Designing an antibody Fv against a bacterial HPr domain-containing protein

Target sequence: MSAAPTVEKQFTVRSELGLHARPAGRLASIAGRFECEITLGRGDEWVSGSSVLSILCLAAIQGTTLRVRAIGADAEQAVMELGALIESEDDEANSGSA

Starting antibody: VH: QVQLQESGPGLVKPSETLSLTCTVSGGSISSGYYLWGWIRQPPGKGLEWIGSILQGVGTFYNPSLKSRVTISVDTSKNQFSLKMNSMTAADTAVYYCARIELRASRGSRARLIASLDYWGQGTLVTVSS VL: QSALTQPPSVSGAPGQRVAISCTGSSANIGGENFIHWYQQLPRTAPKLLIYGYNKRASGVPDRFSGSQSGTSASLVITGLQPEDEADYFCQSLDVNSGITVFGTGTKVTVL

Co-folded model of the target and the binder:
Amino acid sequence: MSAAPTVEKQFTVRSELGLHARPAGRLASIAGRFECEITLGRGDEWVSGSSVLSILCLAAIQGTTLRVRAIGADAEQAVMELGALIESEDDEANSGSA
Amino acid sequence: QVQLQESGPGLVKPSETLSLTCTVSGGSISSGYYLWGWIRQPPGKGLEWIGSILQGVGTFYNPSLKSRVTISVDTSKNQFSLKMNSMTAADTAVYYCARIELRASRGSRARLIASLDYWGQGTLVTVSS
Amino acid sequence: QSALTQPPSVSGAPGQRVAISCTGSSANIGGENFIHWYQQLPRTAPKLLIYGYNKRASGVPDRFSGSQSGTSASLVITGLQPEDEADYFCQSLDVNSGITVFGTGTKVTVL
Repeated sequence: MSAAPTVEKQFTVRSELGLHARPAGRLASIAGRFECEITLGRGDEWVSGSSVLSILCLAAIQGTTLRVRAIGADAEQAVMELGALIESEDDEANSGSA
Repeated sequence: QVQLQESGPGLVKPSETLSLTCTVSGGSISSGYYLWGWIRQPPGKGLEWIGSILQGVGTFYNPSLKSRVTISVDTSKNQFSLKMNSMTAADTAVYYCARIELRASRGSRARLIASLDYWGQGTLVTVSS
Repeated sequence: QSALTQPPSVSGAPGQRVAISCTGSSANIGGENFIHWYQQLPRTAPKLLIYGYNKRASGVPDRFSGSQSGTSASLVITGLQPEDEADYFCQSLDVNSGITVFGTGTKVTVL
């Protein structure tokens, strides 16, 4: 257990609307697909990457720097996929069919 | 001006399923800024939250009711609905739908305001044989 | 256990001050969870009165005020009016679980 890989990288919120409930929900959904412990950090505050409401507590507006930390076998993939979503600019493309 | 209106039967037989619908006007149910919730109040008693839905993300349920409750959304009609199985006399209550505003507060620690800012007028559901 | 505790009733004469307490555990009050308050006039739906523990909803008179400290919150009505006779409920949401909890409710009687 102590040998589990830890990956941490920084990402910048690009959406003009910030990490509101819809992108926060997509982050939590994607985080739940990995076999690792995922947390999101803003400054000194860290929250579970699997809780939509906890992610909303970060109040991450456009331009906010977030850290993604993952511990587990698929940690590198998790950090990269979550980071791509954090840096996505187009909430309309992520809304599905509209 | 957001308005919520409950609709559905006022009388349900024991063991049957309650089905209620809340019609939302003056705002989109697909907005990412709101949860949409169901609350009930037995006559002369307090408020009990049943569950809430965040469209496209997920649902949250009162653990004591979770096994028999389903909340869903029909975006084409701008409605959300409650189904509650296995009704008993103890389920007799006024049922309200409500909007929960989600807003992050940026004080010294991150916090979330999650208040019920609009309520429907309520509909009495009686469970009687 | 999971409900927020309120006194069943409080009363006061017109012009007086009444206070309603709302007490919970650290899991549902205090720390990161805001308390909100609702007024329910007889035979009507509840309406939002105070949100974010101390902010008044639109149209709410300044004789209503709220505070929160530790695992407790308080709603204060100063200058009590006959139209303030109602049931009052507190509410919180647990950010981690998404579970919403109401208080047990307090009936305010104006003498």

The site on this HPr domain-containing protein includes a largely hydrophobic stretch from Val52 to Ala59, a strand carrying Glu45, Trp46 and Val47, and the start of a helix around His20, Ala21 and Arg22. Residues are numbered sequentially along each chain. All structures and binding effects here are computed, not measured. Each variant is made from, and compared with, the template, meaning the best design so far.

Does binding drop when heavy-chain Leu54 is swapped to Ile? No, it is predicted to hold about steady, so the template keeps Leu54. Leucine rests against target Ala21, while isoleucine only grazes target Ala21, Val52 and Leu53. Moving the branch of this hydrophobic side chain seems to make little difference.

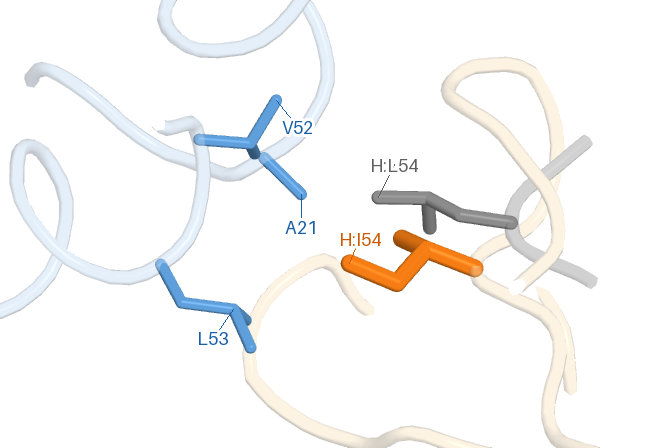
Heavy-chain Leu54 to Ile near target Ala21, Val52 and Leu53, with the old side chain gray, the new one orange and target residues blue. Here and below, any dashes link polar atoms that lie close in one sampled model; only those that persist from model to model count as bonds in the text.

What happens to binding if we introduce heavy-chain Ala104 to Pro? Predicted binding increases, and this variant becomes the template. Both residues lie against target Ala59, so the contacts do not explain the gain. Proline restricts the backbone and may steady the third heavy-chain binding loop in a useful shape.

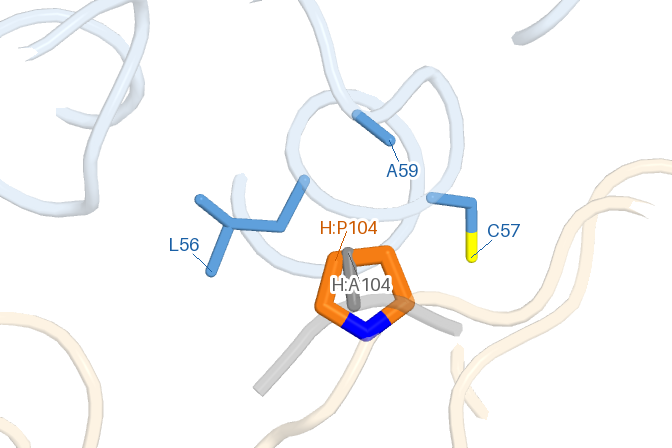
Heavy-chain Ala104 to Pro near target Leu56, Cys57 and Ala59.

What does light-chain Glu32 to Arg mean for target engagement? Stronger engagement is expected, and the swap joins the template. Glutamate has no lasting contact, whereas arginine forms a salt bridge with target Glu45, hydrogen-bonds to the backbone of target Trp46 and lies against target Val47 and Cys57. A long, positive side chain appears to suit this acidic spot, even though heavy-chain Arg106 loses contact with target Arg42 and Ala59.

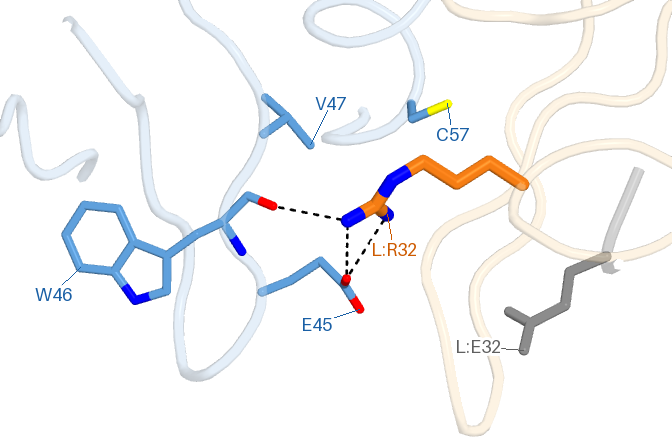
Light-chain Glu32 to Arg near target Glu45, Trp46, Val47 and Cys57, with the old binder laid onto the new pose.

How does light-chain Arg32 to Ile rate as a modification? It is predicted to harm binding, so Arg32 stays. Isoleucine only brushes target Ser54 and has neither the charge nor the side-chain donors to bond with the target strand. New contacts from heavy-chain Gln55 to target Arg22 and heavy-chain Leu112 to target Cys57 apparently cannot compensate.

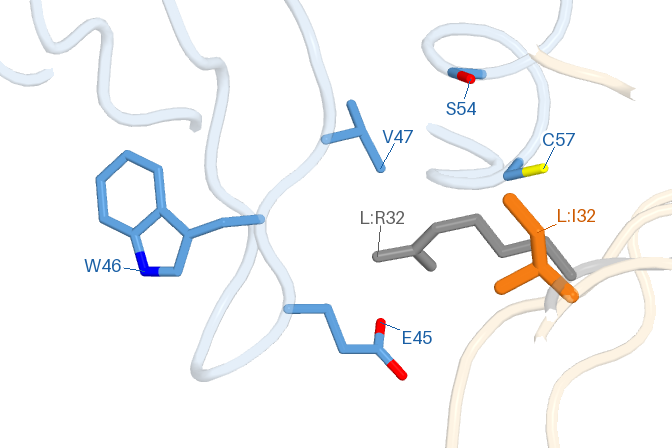
Light-chain Arg32 to Ile near target Glu45, Trp46, Val47, Ser54 and Cys57.

If we swap heavy-chain Tyr34 to Phe and light-chain Val95 to Tyr, do we lose affinity? No, modelled affinity is about the same, and the template is unchanged. Neither residue at heavy-chain position 34 steadily touches the target. Light-chain Tyr95 preserves valine's backbone hydrogen bond to target Ser51 and its packing against target Leu53, Ser54 and Cys57, so the ring seems tolerated without adding much.

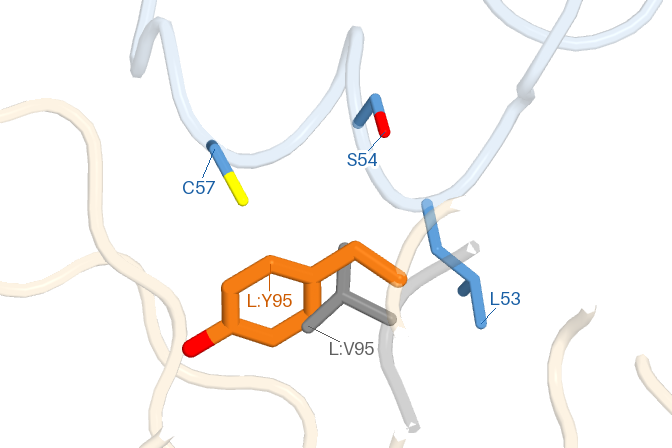
Light-chain Val95 to Tyr near target Leu53, Ser54 and Cys57.

Does binding drop with heavy-chain Gly27 to Pro and light-chain Val95 to Gly? Yes, predicted binding drops sharply, and neither swap is kept. Light-chain Gly95 makes backbone hydrogen bonds to target Ser51 and Ser54 but has no side chain to cover target Leu53 and Cys57. That loss is a plausible cause. However, heavy-chain position 27, without steady contact either way, could also distort its loop as proline.

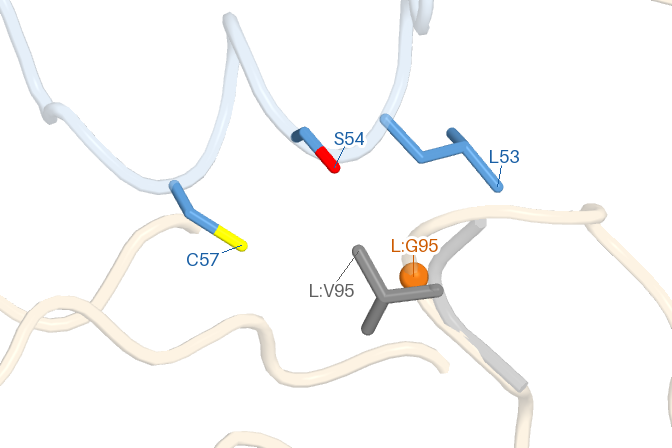
Light-chain Val95 to Gly near target Leu53, Ser54 and Cys57.

What happens to binding with heavy-chain Leu112 to Trp? Computed binding decreases greatly, so Leu112 remains. Leucine nestles against target Leu53, while the tryptophan variant cannot be placed reliably on the target. The large ring may not fit, but there are no trustworthy new contacts to confirm that.

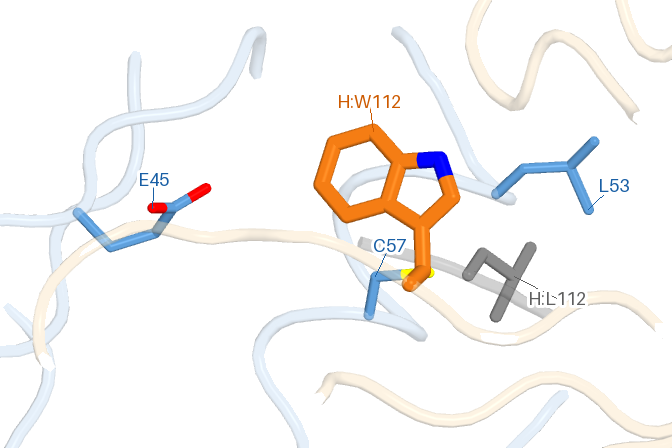
Heavy-chain Leu112 to Trp with target Glu45, Leu53 and Cys57.

What is the consequence of heavy-chain Ser30 to Lys for engagement? Little change is predicted, and the template keeps Ser30. In this setting neither residue holds a contact with the target, so the added charge probably finds no partner. Light-chain Val95 loses its packing against target Ser54 at no evident cost.

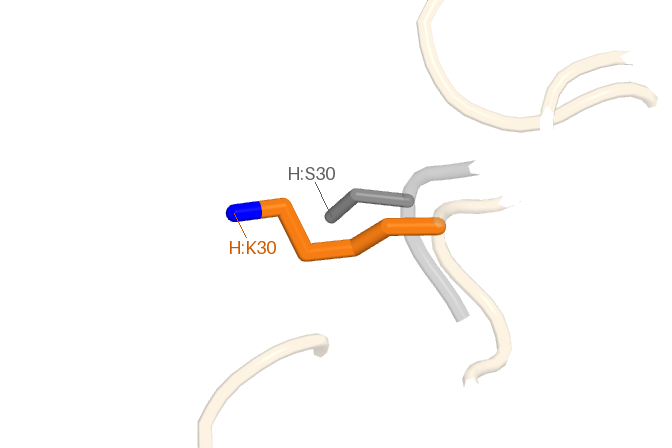
Heavy-chain Ser30 to Lys, with no target residue close enough to draw.

How should we rate heavy-chain Pro104 to Tyr? It is harmful to predicted binding, so Pro104 stays. Proline touches target Ala59, while tyrosine also reaches target Leu56 and Ile61 and hydrogen-bonds to the backbone of target Leu19. But the antibody shifts, and heavy-chain Ala110 leaves target Glu45 and Cys57 for Arg42 and Ile61. The ring's extra contacts may come at the expense of a better-seated loop.

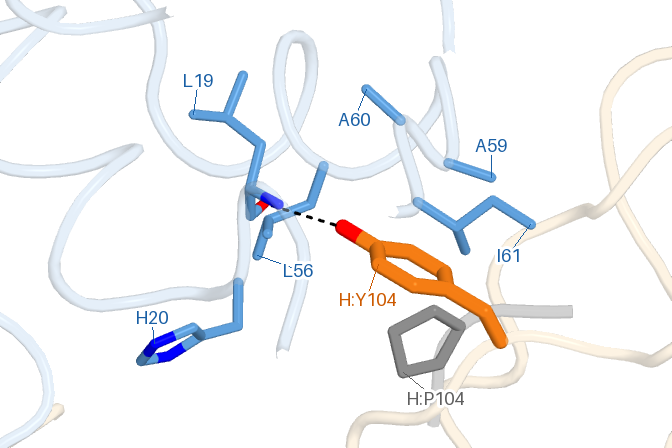
Heavy-chain Pro104 to Tyr near target Leu19, Leu56, Ala59 and Ile61, with the old binder laid onto the new pose.

If we swap light-chain Arg32 to Tyr, do we lose affinity? Yes, predicted affinity falls, and the template retains Arg32. Tyrosine finds no stable contact, giving up arginine's salt bridge to target Glu45 and its hold on target Trp46, Val47 and Cys57. Together with the isoleucine variant, this suggests that bulk cannot replace positive charge and flexible reach.

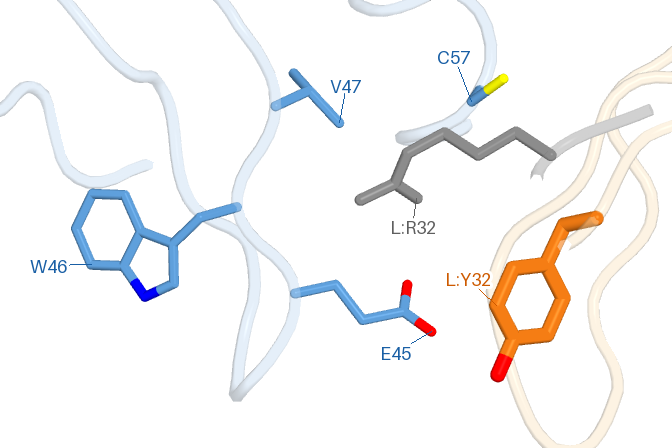
Light-chain Arg32 to Tyr with target Glu45, Trp46, Val47 and Cys57.

Does binding drop with heavy-chain Tyr33 to Leu and heavy-chain Gln55 to Tyr? No, it is predicted to climb, and both swaps enter the template. Position 33 loses its contact with target His20, and position 55 has no steady contact before or after. Elsewhere, heavy-chain Pro104 gains packing against target Leu56, and heavy-chain Arg106 touches target Ala59 and hydrogen-bonds to its backbone. The benefit may be indirect and cannot be assigned to either swap.

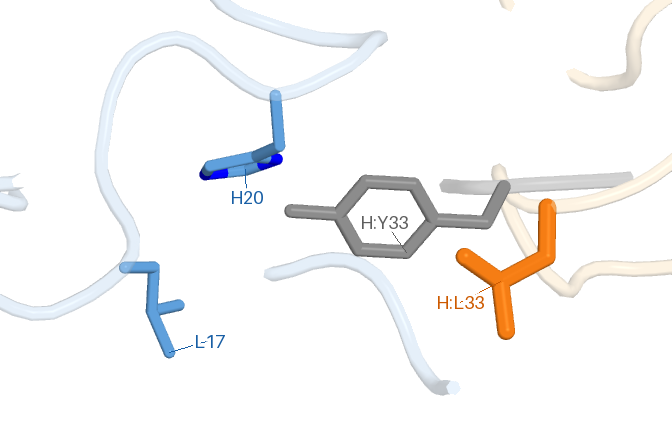
Heavy-chain Tyr33 to Leu with target Leu17 and His20.

What happens if we introduce heavy-chain Pro104 to Ala and light-chain Arg32 to Glu? Modelled binding decreases steeply, so the template stands. With these starting residues restored, the antibody sits differently. Alanine only skims target Glu45 and Cys57, whereas proline rests on target Leu56 and Ala59. Glutamate loses arginine's contacts and may be repelled by target Glu45. Both reversals probably contribute, since each forward swap helps alone.

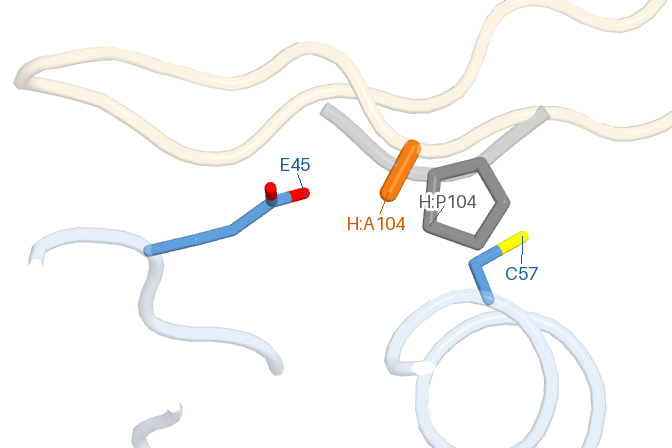
Heavy-chain Pro104 to Ala near target Glu45 and Cys57, with the old binder laid onto the new pose.

What do heavy-chain Gly32 to Asp and heavy-chain Gly58 to Ala mean for engagement? It is predicted to strengthen, and both are carried forward. Where Gly32 only grazes target Ala21, aspartate fits against target His20, Ala21 and Arg22. It hydrogen-bonds to His20 and the backbone of Ala21 and Arg22, and forms a salt bridge with Arg22. Carboxylates generally suit the exposed backbone amides at a helix start. Heavy-chain Ala58 adds only a faint touch on target Val52, though its share cannot be separated. The backbones of heavy-chain Ser30 and Tyr55 also gain hydrogen bonds to target Arg22.

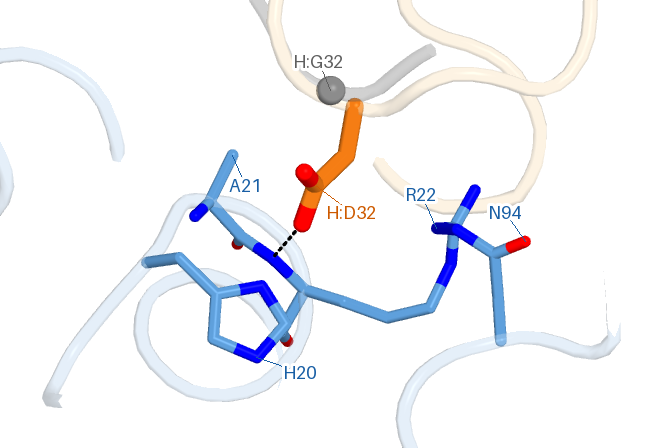
Heavy-chain Gly32 to Asp near target His20, Ala21 and Arg22.

How does heavy-chain Asp32 to Ile rate? It is expected to weaken binding, so Asp32 stays. Isoleucine keeps only the packing against target His20, and heavy-chain Ser30 and Tyr55 lose their bonds to target Arg22. Because heavy-chain Ala58 is unchanged, this supports a role for aspartate's charge and hydrogen bonding.

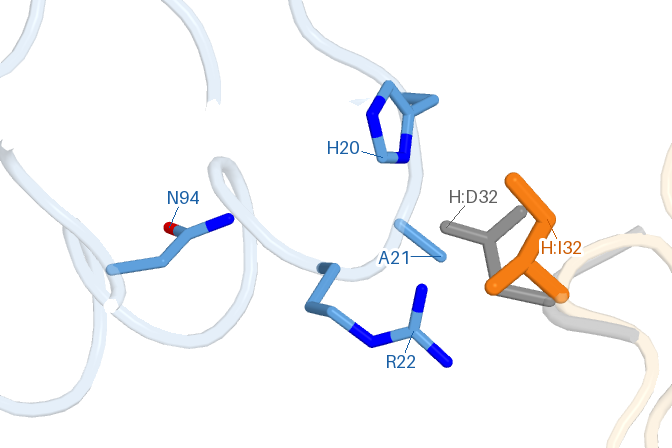
Heavy-chain Asp32 to Ile near target His20, Ala21 and Arg22.

If we swap heavy-chain Ser30 to Tyr and heavy-chain Leu112 to Arg, do we lose affinity? Yes, computed affinity falls a long way, and neither swap is kept. Serine's backbone bond to target Arg22 and leucine's packing against target Leu53 disappear, neither replacement finds a steady partner, and the antibody shifts. A charge beside hydrophobic target Leu53 is plausibly costly, but either swap could contribute.

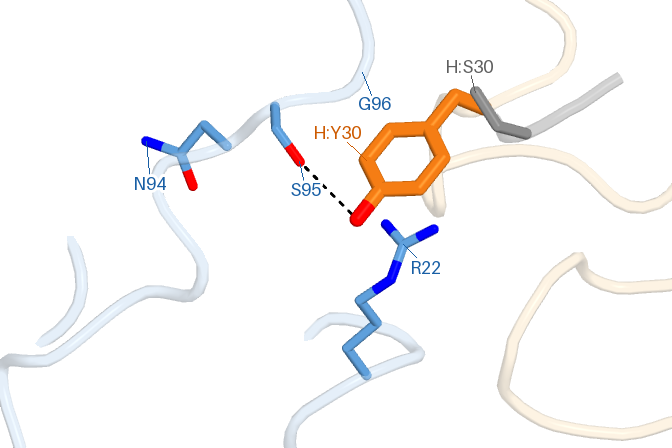
Heavy-chain Ser30 to Tyr with target Arg22, Asn94, Ser95 and Gly96.

Does binding drop with heavy-chain Val57 to Leu and heavy-chain Leu112 to Phe? Yes, a large drop is predicted, and the template is unchanged. Position 57 trades target Val52 for Ala21 while still touching Arg22, and position 112 leaves target Leu53 for Leu56 and Cys57. Heavy-chain Asp32 also loses its packing against target His20 and its bond to the Ala21 backbone. Both swaps stay hydrophobic, so size or shape is the likelier problem, though neither can be singled out.

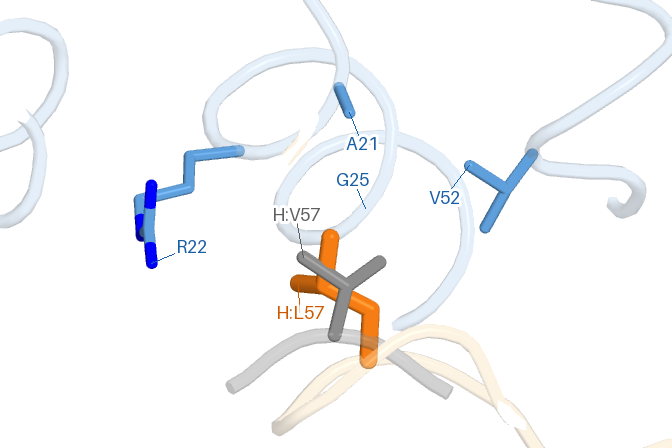
Heavy-chain Val57 to Leu near target Ala21, Arg22, Gly25 and Val52.

The best design carries heavy-chain Gly32 to Asp, Tyr33 to Leu, Gln55 to Tyr, Gly58 to Ala and Ala104 to Pro, plus light-chain Glu32 to Arg. It is predicted to bind far better than the starting antibody, and its interface is modelled with confidence.

Final antibody: VH: QVQLQESGPGLVKPSETLSLTCTVSGGSISSDLYLWGWIRQPPGKGLEWIGSILYGVATFYNPSLKSRVTISVDTSKNQFSLKMNSMTAADTAVYYCARIELRPSRGSRARLIASLDYWGQGTLVTVSS VL: QSALTQPPSVSGAPGQRVAISCTGSSANIGGRNFIHWYQQLPRTAPKLLIYGYNKRASGVPDRFSGSQSGTSASLVITGLQPEDEADYFCQSLDVNSGITVFGTGTKVTVL

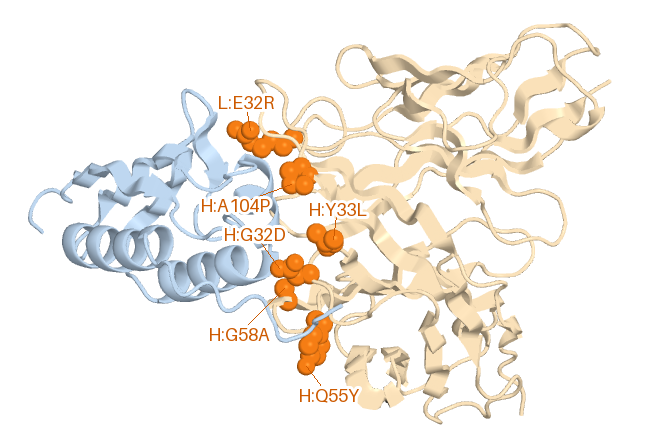
The final complex, with the target pale blue, the binder pale orange and side chains that differ from the start as orange spheres.

The predictions favor a snug hydrophobic center flanked by matched charges. Heavy-chain Phe60, Leu102 and Leu112 and light-chain Leu93 and Val95 surround target Leu53. Target Glu45 is best met by arginine at light-chain position 32, supported by a salt bridge from heavy-chain Arg109 and a backbone hydrogen bond from heavy-chain Ala110. Target His20 to Arg22 favors aspartate at heavy-chain position 32, and compact, rigid proline does best at heavy-chain position 104, beside target Ala59.

The predictions argue against replacing either position 32 with a hydrophobic residue, and against large rings at heavy-chain positions 104 and 112. Less certainly, because those swaps come in pairs, they also discourage a charge at heavy-chain position 112 and removing the side chain at light-chain position 95.